Nanobody mutations against translation initiation factor 5A

Target, translation initiation factor 5A from Candidatus Heimdallarchaeota: MSESDTKPVKASHCKPGTHIVYEGDVYLVKGIEKSKAGKHGHAKARIAVENIETGNKKSLVFPGDDKLKSPIINKSTAQVLSLGSDTIQLMDNESYETYDTLIPNYDEIGGKLASGDNVDIWMFMGKRIIKRKRGSE

Starting nanobody (VHH): QVQLQESGGGLVQAGGSLRLSCAASGSTISNYRVGWYRQAPGKQRELVAVIRDSLTKYADSVKGRFTISRDNAKNTVYLQMDSLRPEDTAVYYCNALLLPPNISSYWGQGTQVTVSS

Computed backbone of the complex, before any changes:
């Protein structure tokens, strides 16, 4: 399992495409609105986000100077070795490390998987997810 | 754009040996990670062995019996199969994978290996 590290990011600097950690989950920033908070408050950032695992959308509000955590996402590819009833066994294409993941939503990743197919893997915060089925042949 | 041609399959008695070849054309085989997969009737395809440069990996079921190797001069990858068992009966496929940043995966047509008891 790869690194679980994060790096700081100011809330006001969370532009679309930034990933942030909120309540233990990773969210993709979809948009940001900045405003002043009252006559004496600091600027606020309203950040539209989408959970990268579930797709759930939220609007989060932070002081603009808040330091949020952004996950370090390591990207790799893997080959499907076998499909079990509850899990998929994968092999990292470069290291040959084998591991299991839960069966993903095939519509979200681009189709059903079979042994020998290649997938994009995101590794962050001690977990791995299948992001996309790669084209082949 | 590599093309792969498997050969060397056939019928063999248990305990015997076969050597499979995966001849590549259209590209240099050493640029790829090359693997052998097999599919028995009614089963899903499974990894047998893979090689990239000097790094190899084998399925547990074939360790100590099968050896993957590469001959760059002949642009060919081999699978030496010794101490064959009936459960090794399958169609064996060669796969060439071009690793990141641009993954491309190519398959051969397969060669039948049948091990009689």
């Amino acid at each position: 399992m790869s690194e679980s590290d994060t790096k700081p990011v100011k809330a006001s600097h969370c532009k679309p495409g930034t990933h942030i950690v909120y309540e233990g989950d990773v969210y993709l920033v979809k948009g940001i609105e900045k405003s002043k908070a009252g006559k004496h408050g600091h600027a606020k950032a309203r950040i539209a986000v989408e959970n990268i695992e579930t797709g759930n959308k939220k609007s989060l509000v932070f002081p603009g100077d808040d330091k949020l955590k952004s996950p370090i996402i390591n990207k790799s590819t893997a080959q499907v070795l076998s499909l079990g009833s509850d899990t998929i066994q994968l092999m990292d294409n470069e290291s040959y490390e084998t591991y299991d993941t839960l069966i993903p939503n095939y519509d979200e990743i681009g189709g059903k998987l079979a042994s020998g197919d290649n997938v994009d893997i995101w590794m962050f915060m001690g977990k791995r997810i299948i992001k996309r089925k790669r084209g082949s042949e | 754009q590599v093309q792969l041609q498997e050969s060397g399959g056939g019928l063999v008695q248990a305990g015997g040996s076969l050597r499979l070849s995966c001849a590549a054309s259209g590209s240099t085989i050493s640029n790829y990670r090359v693997g052998w997969y097999r599919q028995a009737p009614g089963k899903q395809r499974e990894l047998v062995a893979v090689i990239r440069d000097s790094l190899t990996k084998y399925a547990d079921s074939v360790k100590g019996r099968f050896t993957i190797s590469r001959d760059n001069a002949k642009n060919t990858v081999y699978l030496q199969m010794d101490s064959l068992r009936p459960e090794d009966t399958a169609v064996y496929y060669c796969n060439a994978l071009l690793l990141p940043p641009n993954i491309s995966s190519y398959w051969g047509q397969g060669t039948q290996v049948t091990v009689s008891s």

The site lay on the target's strand residues T77, Q79 to L83, M91, Y96, T98, G116 and N118, and its loop residues N93 to S95, S115 and R134. The nanobody met it with all three CDRs and part of the framework. Numbering is sequential along each chain, not by an antibody scheme. All structures and effects here were computed and judged at the interface, not measured. Each trial mutated the best nanobody so far, called the baseline.

Trial 1. R33Q in CDR1, with V50G and K57R in CDR2, was predicted to be deleterious. All three original side chains had touched target Y96. R33 had also hydrogen bonded to target Q79 and N93, and K57 had lain against target M91. The mutant could not be placed reliably, so its contacts were unknown, and no single mutation could be blamed.

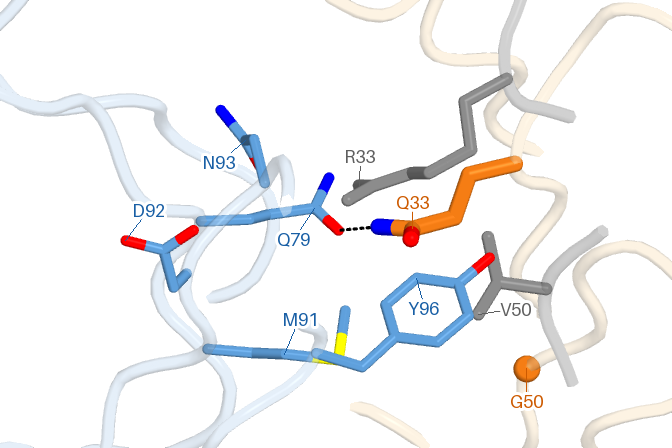
R33Q and V50G near target Q79, M91, N93 and Y96, with old side chains in gray, new ones in orange and target residues in blue. Dashes in these pictures mark polar contacts in a single prediction; the text follows the consensus of the predictions, so the two can differ.

Trial 2. R33K alone was computed to be unfavorable, and the binding mode became uncertain. Lysine keeps the charge but lacks the broad guanidinium group of arginine, which had reached target Q79 and N93. Positive charge by itself was apparently not what this position supplied.

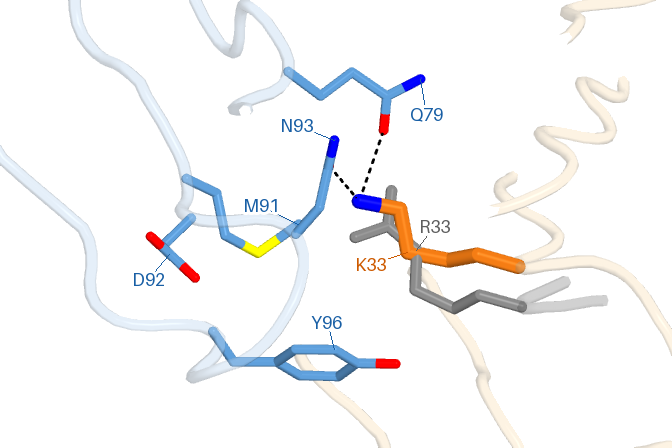
R33K near target Q79, N93 and Y96.

Trial 3. Together, V50I and K57R in CDR2 and I103Q in CDR3 were predicted to be neutral, so the baseline stayed. I50 and R57 lost their predecessors' contact with target Y96 and only grazed the area around L81 and M91. Q103 hydrogen bonded to target T77 but gave up the isoleucine's contacts with N118 and R134. In the framework, R45 gained a salt bridge to target D117, while Q44 let go of S82 and L83. The gains and losses may have canceled.

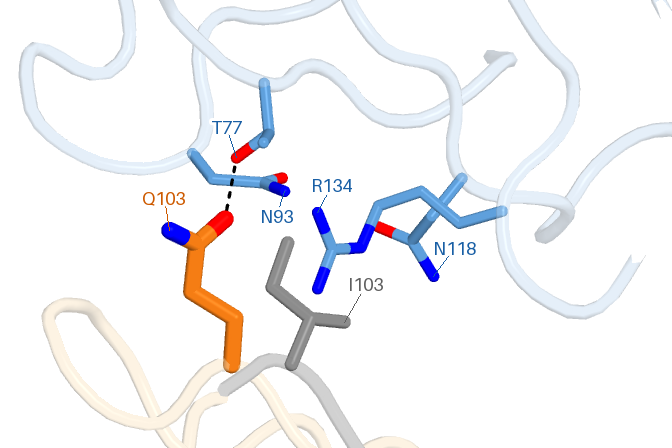
I103Q near target T77, N118 and R134.

Trial 4. The combination of L55Q in CDR2 with N95T and P101V in CDR3 was computed to be unfavorable. L55 had rested on target Y96, whereas N95 and P101 had only brushed target Q79 and R134. No dependable complex emerged. Lost leucine packing or a loosened CDR3 could have been responsible, but the trial did not separate them.

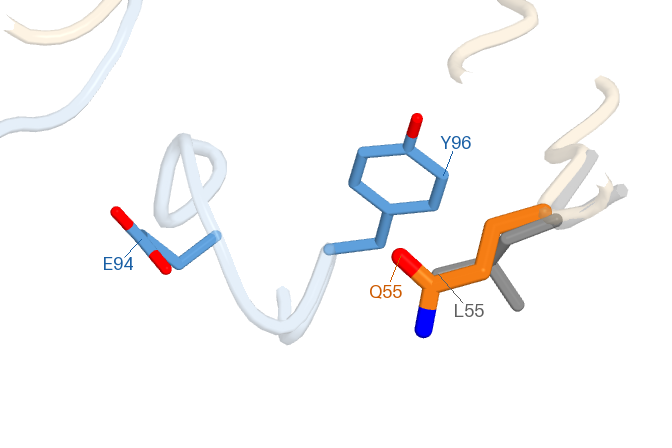
L55Q near target E94 and Y96.

Trial 5. S105P, in CDR3, was predicted to be deleterious and left the docking unresolved. The serine had made only marginal contact with target N118, so lost contacts explained little. Proline restricts the backbone and removes its amide hydrogen, which may have disturbed the end of the loop.

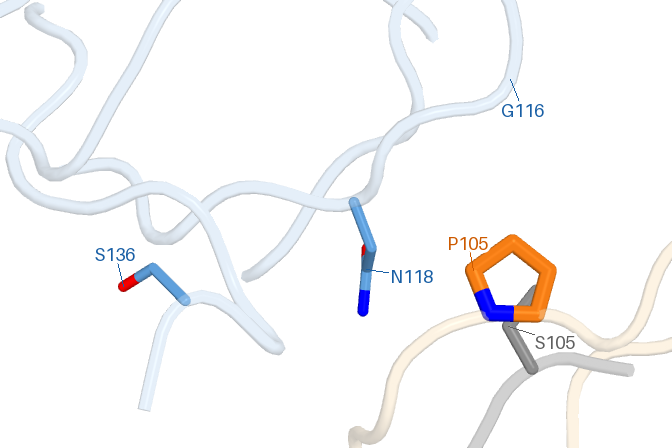
S105P near target G116, N118 and S136.

Trial 6. For N95D in CDR3, the predicted effect was neutral, and it was not kept. The aspartate turned a glancing contact with target Q79 into a hydrogen bond, as suits a carboxylate facing an amide. Meanwhile, framework Q44 lost its packing against target S82, and R45 lost part of its hold on S115, possibly offsetting the gain.

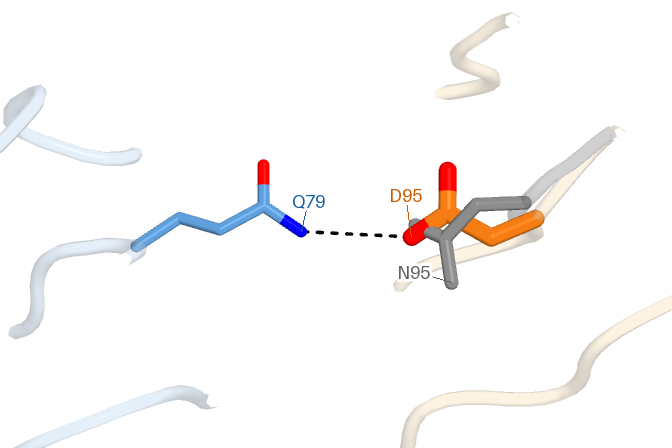
N95D beside target Q79.

Trial 7. R33L in CDR1, L55K in CDR2 and P100G in CDR3 were together computed to be strongly favorable, and became the baseline. L33 gave up the arginine's hydrogen bonds but still lay against target N93 and Y96, so those bonds were dispensable in this combination. K55 kept the leucine's contact with Y96 and added hydrogen bonds to the backbone of target E94 and S95, plus one from its own backbone to Y96. Lysine plausibly suited this spot because its hydrocarbon stem can lie on a ring while its amine reaches carbonyls.

G100, like the proline before it, hardly met the target. Its flexibility may have let CDR3 settle differently: P101 gained a backbone hydrogen bond to target R134, and L97 shifted from target N93 to N118. Framework Y37 also picked up target G116. The credit belonged to the three mutations as a set.

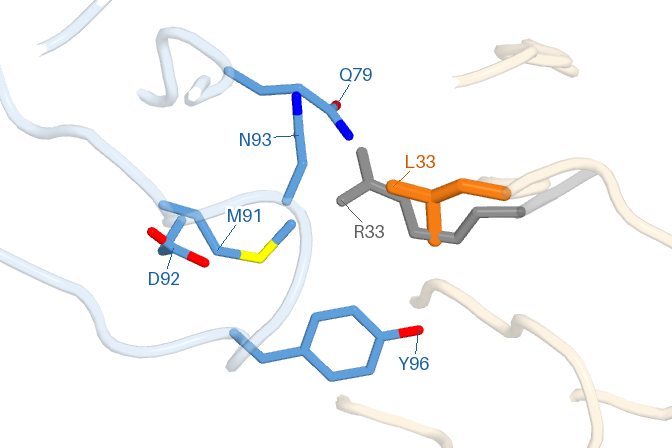
R33L near target Q79, N93 and Y96.

Trial 8. T56I in CDR2, with G100V and S105R in CDR3, was predicted to be severely deleterious. T56 and G100 had only skimmed target Y96 and R134, while S105 had sat against target S136. The model gave no trustworthy arrangement for the mutant. All three replacements were bulkier, so crowding or a stiffer CDR3 was a possible cause.

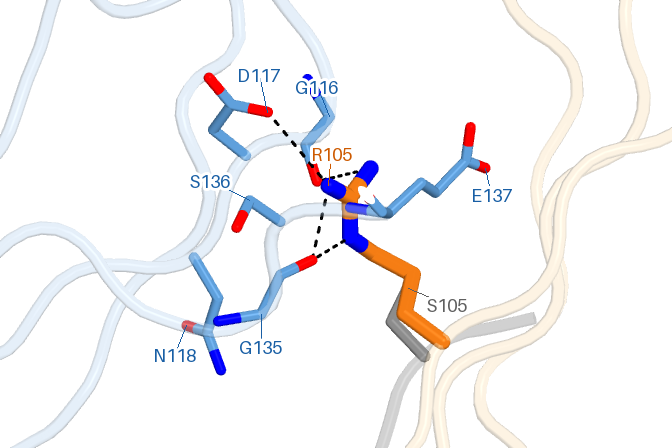
S105R near target G116, N118 and S136.

Trial 9. On its own, K57E in CDR2 was computed to be highly unfavorable, with no well-defined complex. K57 had stretched across target M91 and Y96 without a salt bridge. Since arginine had been tolerated within trial 3, the position probably preferred a long, positive side chain to a shorter, negative one.

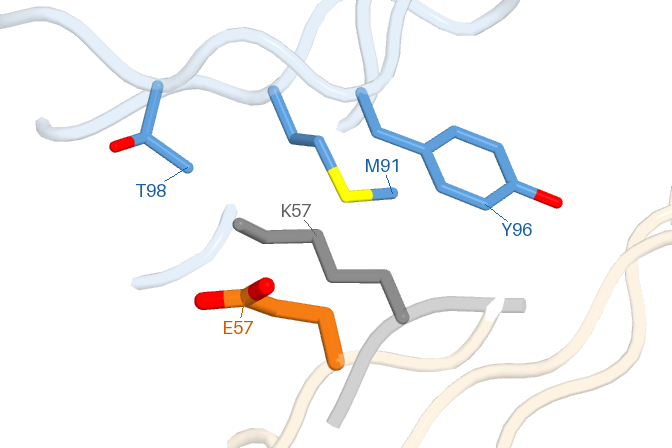
K57E near target M91, Y96 and T98.

Trial 10. A strongly deleterious effect was predicted for T56S in CDR2 with L97I and L99R in CDR3. T56 had been peripheral, but L97 had leaned on target N118 and L99 on target N93. The mutant's position on the target was uncertain. Placing a charged group where L99 had packed was one plausible cost, though it was not tested alone.

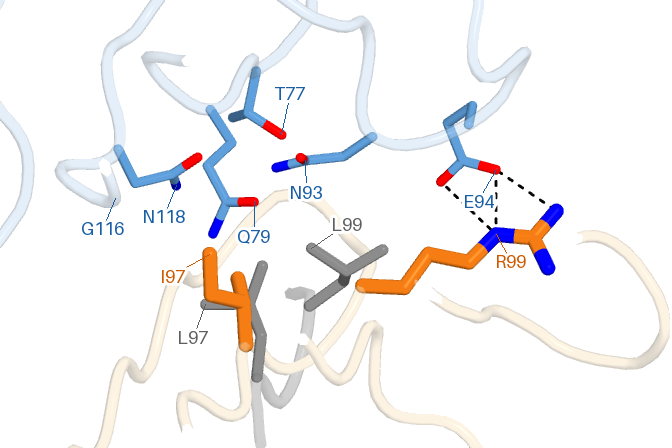
L97I and L99R near target T77, Q79, N93 and N118.

Trial 11. I103M, in CDR3, was predicted to be beneficial and was carried forward. In the baseline, the isoleucine had touched target T77 and R134 but no longer N118. Methionine kept both contacts and recovered N118. Its longer, unbranched side chain probably fitted across these residues more easily, and unlike the glutamine of trial 3, it stayed nonpolar.

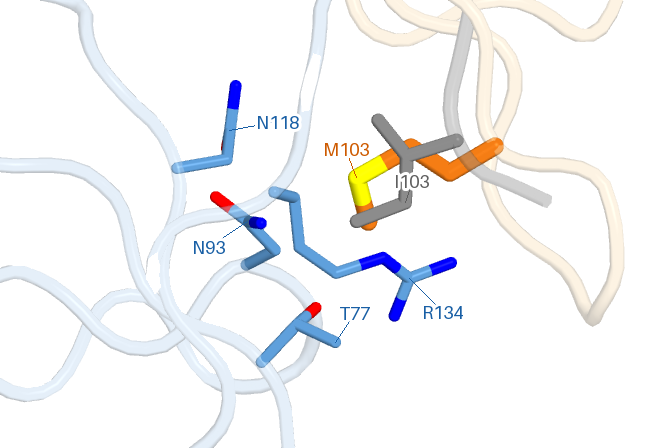
I103M near target T77, N118 and R134.

Trial 12. K55P in CDR2 was computed to be unfavorable. Proline made no lasting contact, forfeiting the lysine's hydrogen bonds to target E94, S95 and Y96 and its packing against the Y96 ring. Nanobody R52 and T56 moved onto Y96, but L33 came off it, and Q44 lost target S82 and L83. This supported a real role for K55, although proline may also have reshaped the loop.

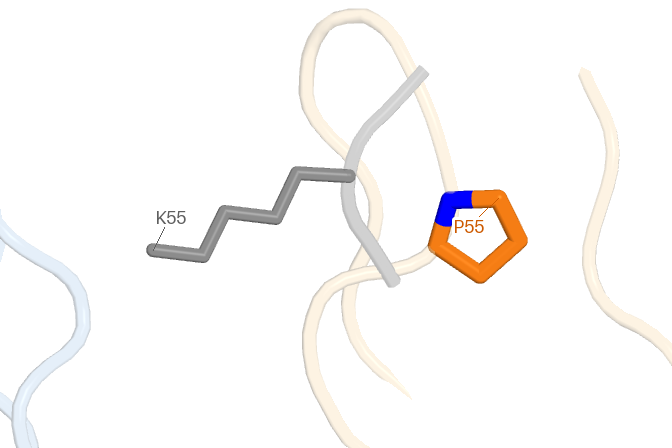
K55P, with the old binder laid onto the new pose and no target residue close enough to draw.

Trial 13. The prediction for L97V in CDR3 was beneficial, and it joined the baseline. Leucine had pressed against target N118, whereas valine only lightly touched Q79 and N118. The contacts did not explain the gain, though a smaller side chain may have eased crowding.

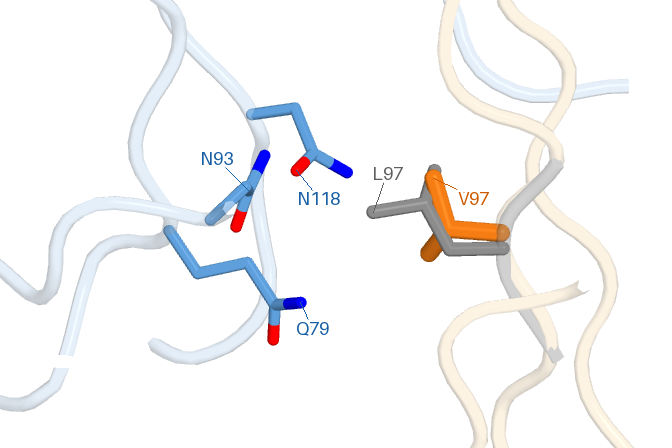
L97V near target Q79, N93 and N118.

Trial 14. Y32W, in CDR1, was computed to be neutral and was not adopted. Neither aromatic residue engaged the target consistently, so the larger ring presumably had nothing to add.

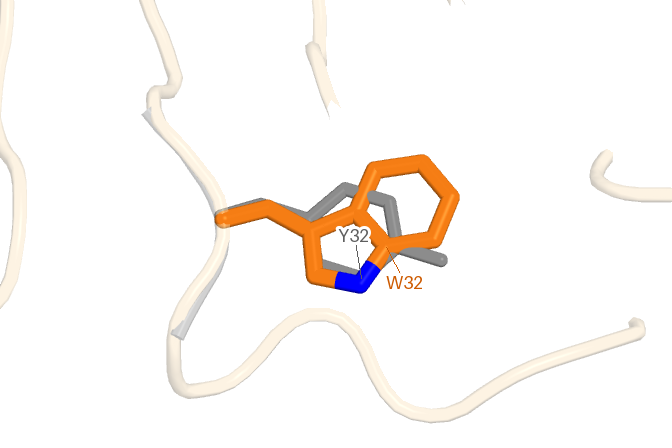
Y32W, with no target residue close enough to draw.

Trial 15. T56R in CDR2 was predicted to make little difference, leaving the baseline unchanged. Threonine and arginine both just brushed target Y96, and the extra length and charge found no new partner.

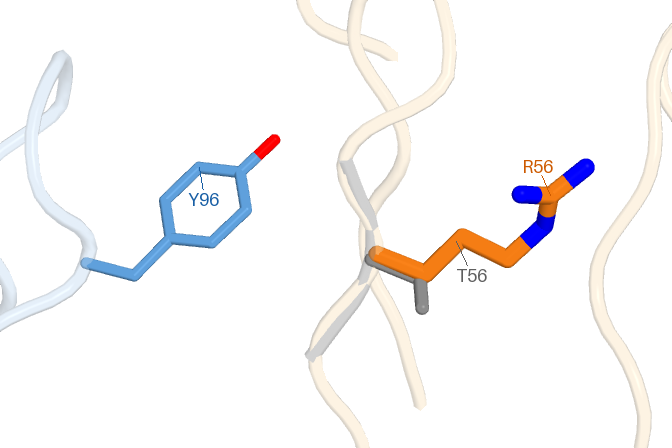
T56R beside target Y96.

The best design was the baseline from trial 13, carrying R33L, L55K, L97V, P100G and I103M. It was computed to be far more favorable than the start, with a confidently modelled interface.

Final nanobody: QVQLQESGGGLVQAGGSLRLSCAASGSTISNYLVGWYRQAPGKQRELVAVIRDSKTKYADSVKGRFTISRDNAKNTVYLQMDSLRPEDTAVYYCNAVLLGPNMSSYWGQGTQVTVSS

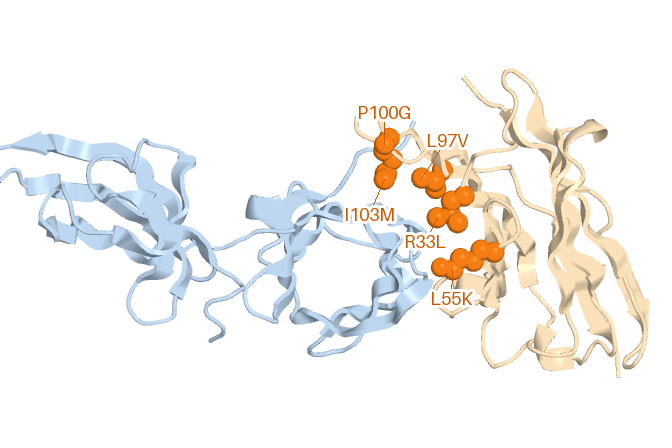
The whole final complex, with the target in pale blue, the nanobody in pale orange and side chains that differ from the start as orange spheres.

Overall, the predictions favored covering target Y96, M91 and N93 with hydrocarbon, supplied by nanobody L33, V50, L99 and the stems of K55 and K57. Polar contacts complemented this: K55 reached the backbone of target E94 and S95, and R52 formed a salt bridge with E94 in the final model. In CDR3, they favored flexible, nonpolar M103 across target T77, N118 and R134, and the smaller valine at 97. G100, like L33, was supported only as part of a set.

The unmutated framework carried the rest, with Y37 at target Q79 and G116, Q44 at S82 and L83, R45 at S115, L47 at L81 and M91, and W107 at G116. The predictions argued against glutamate at nanobody position 57, proline at 55 or 105, and lysine at 33. Larger side chains at 32 and 56, or an added hydrogen bond from 95, brought no predicted gain.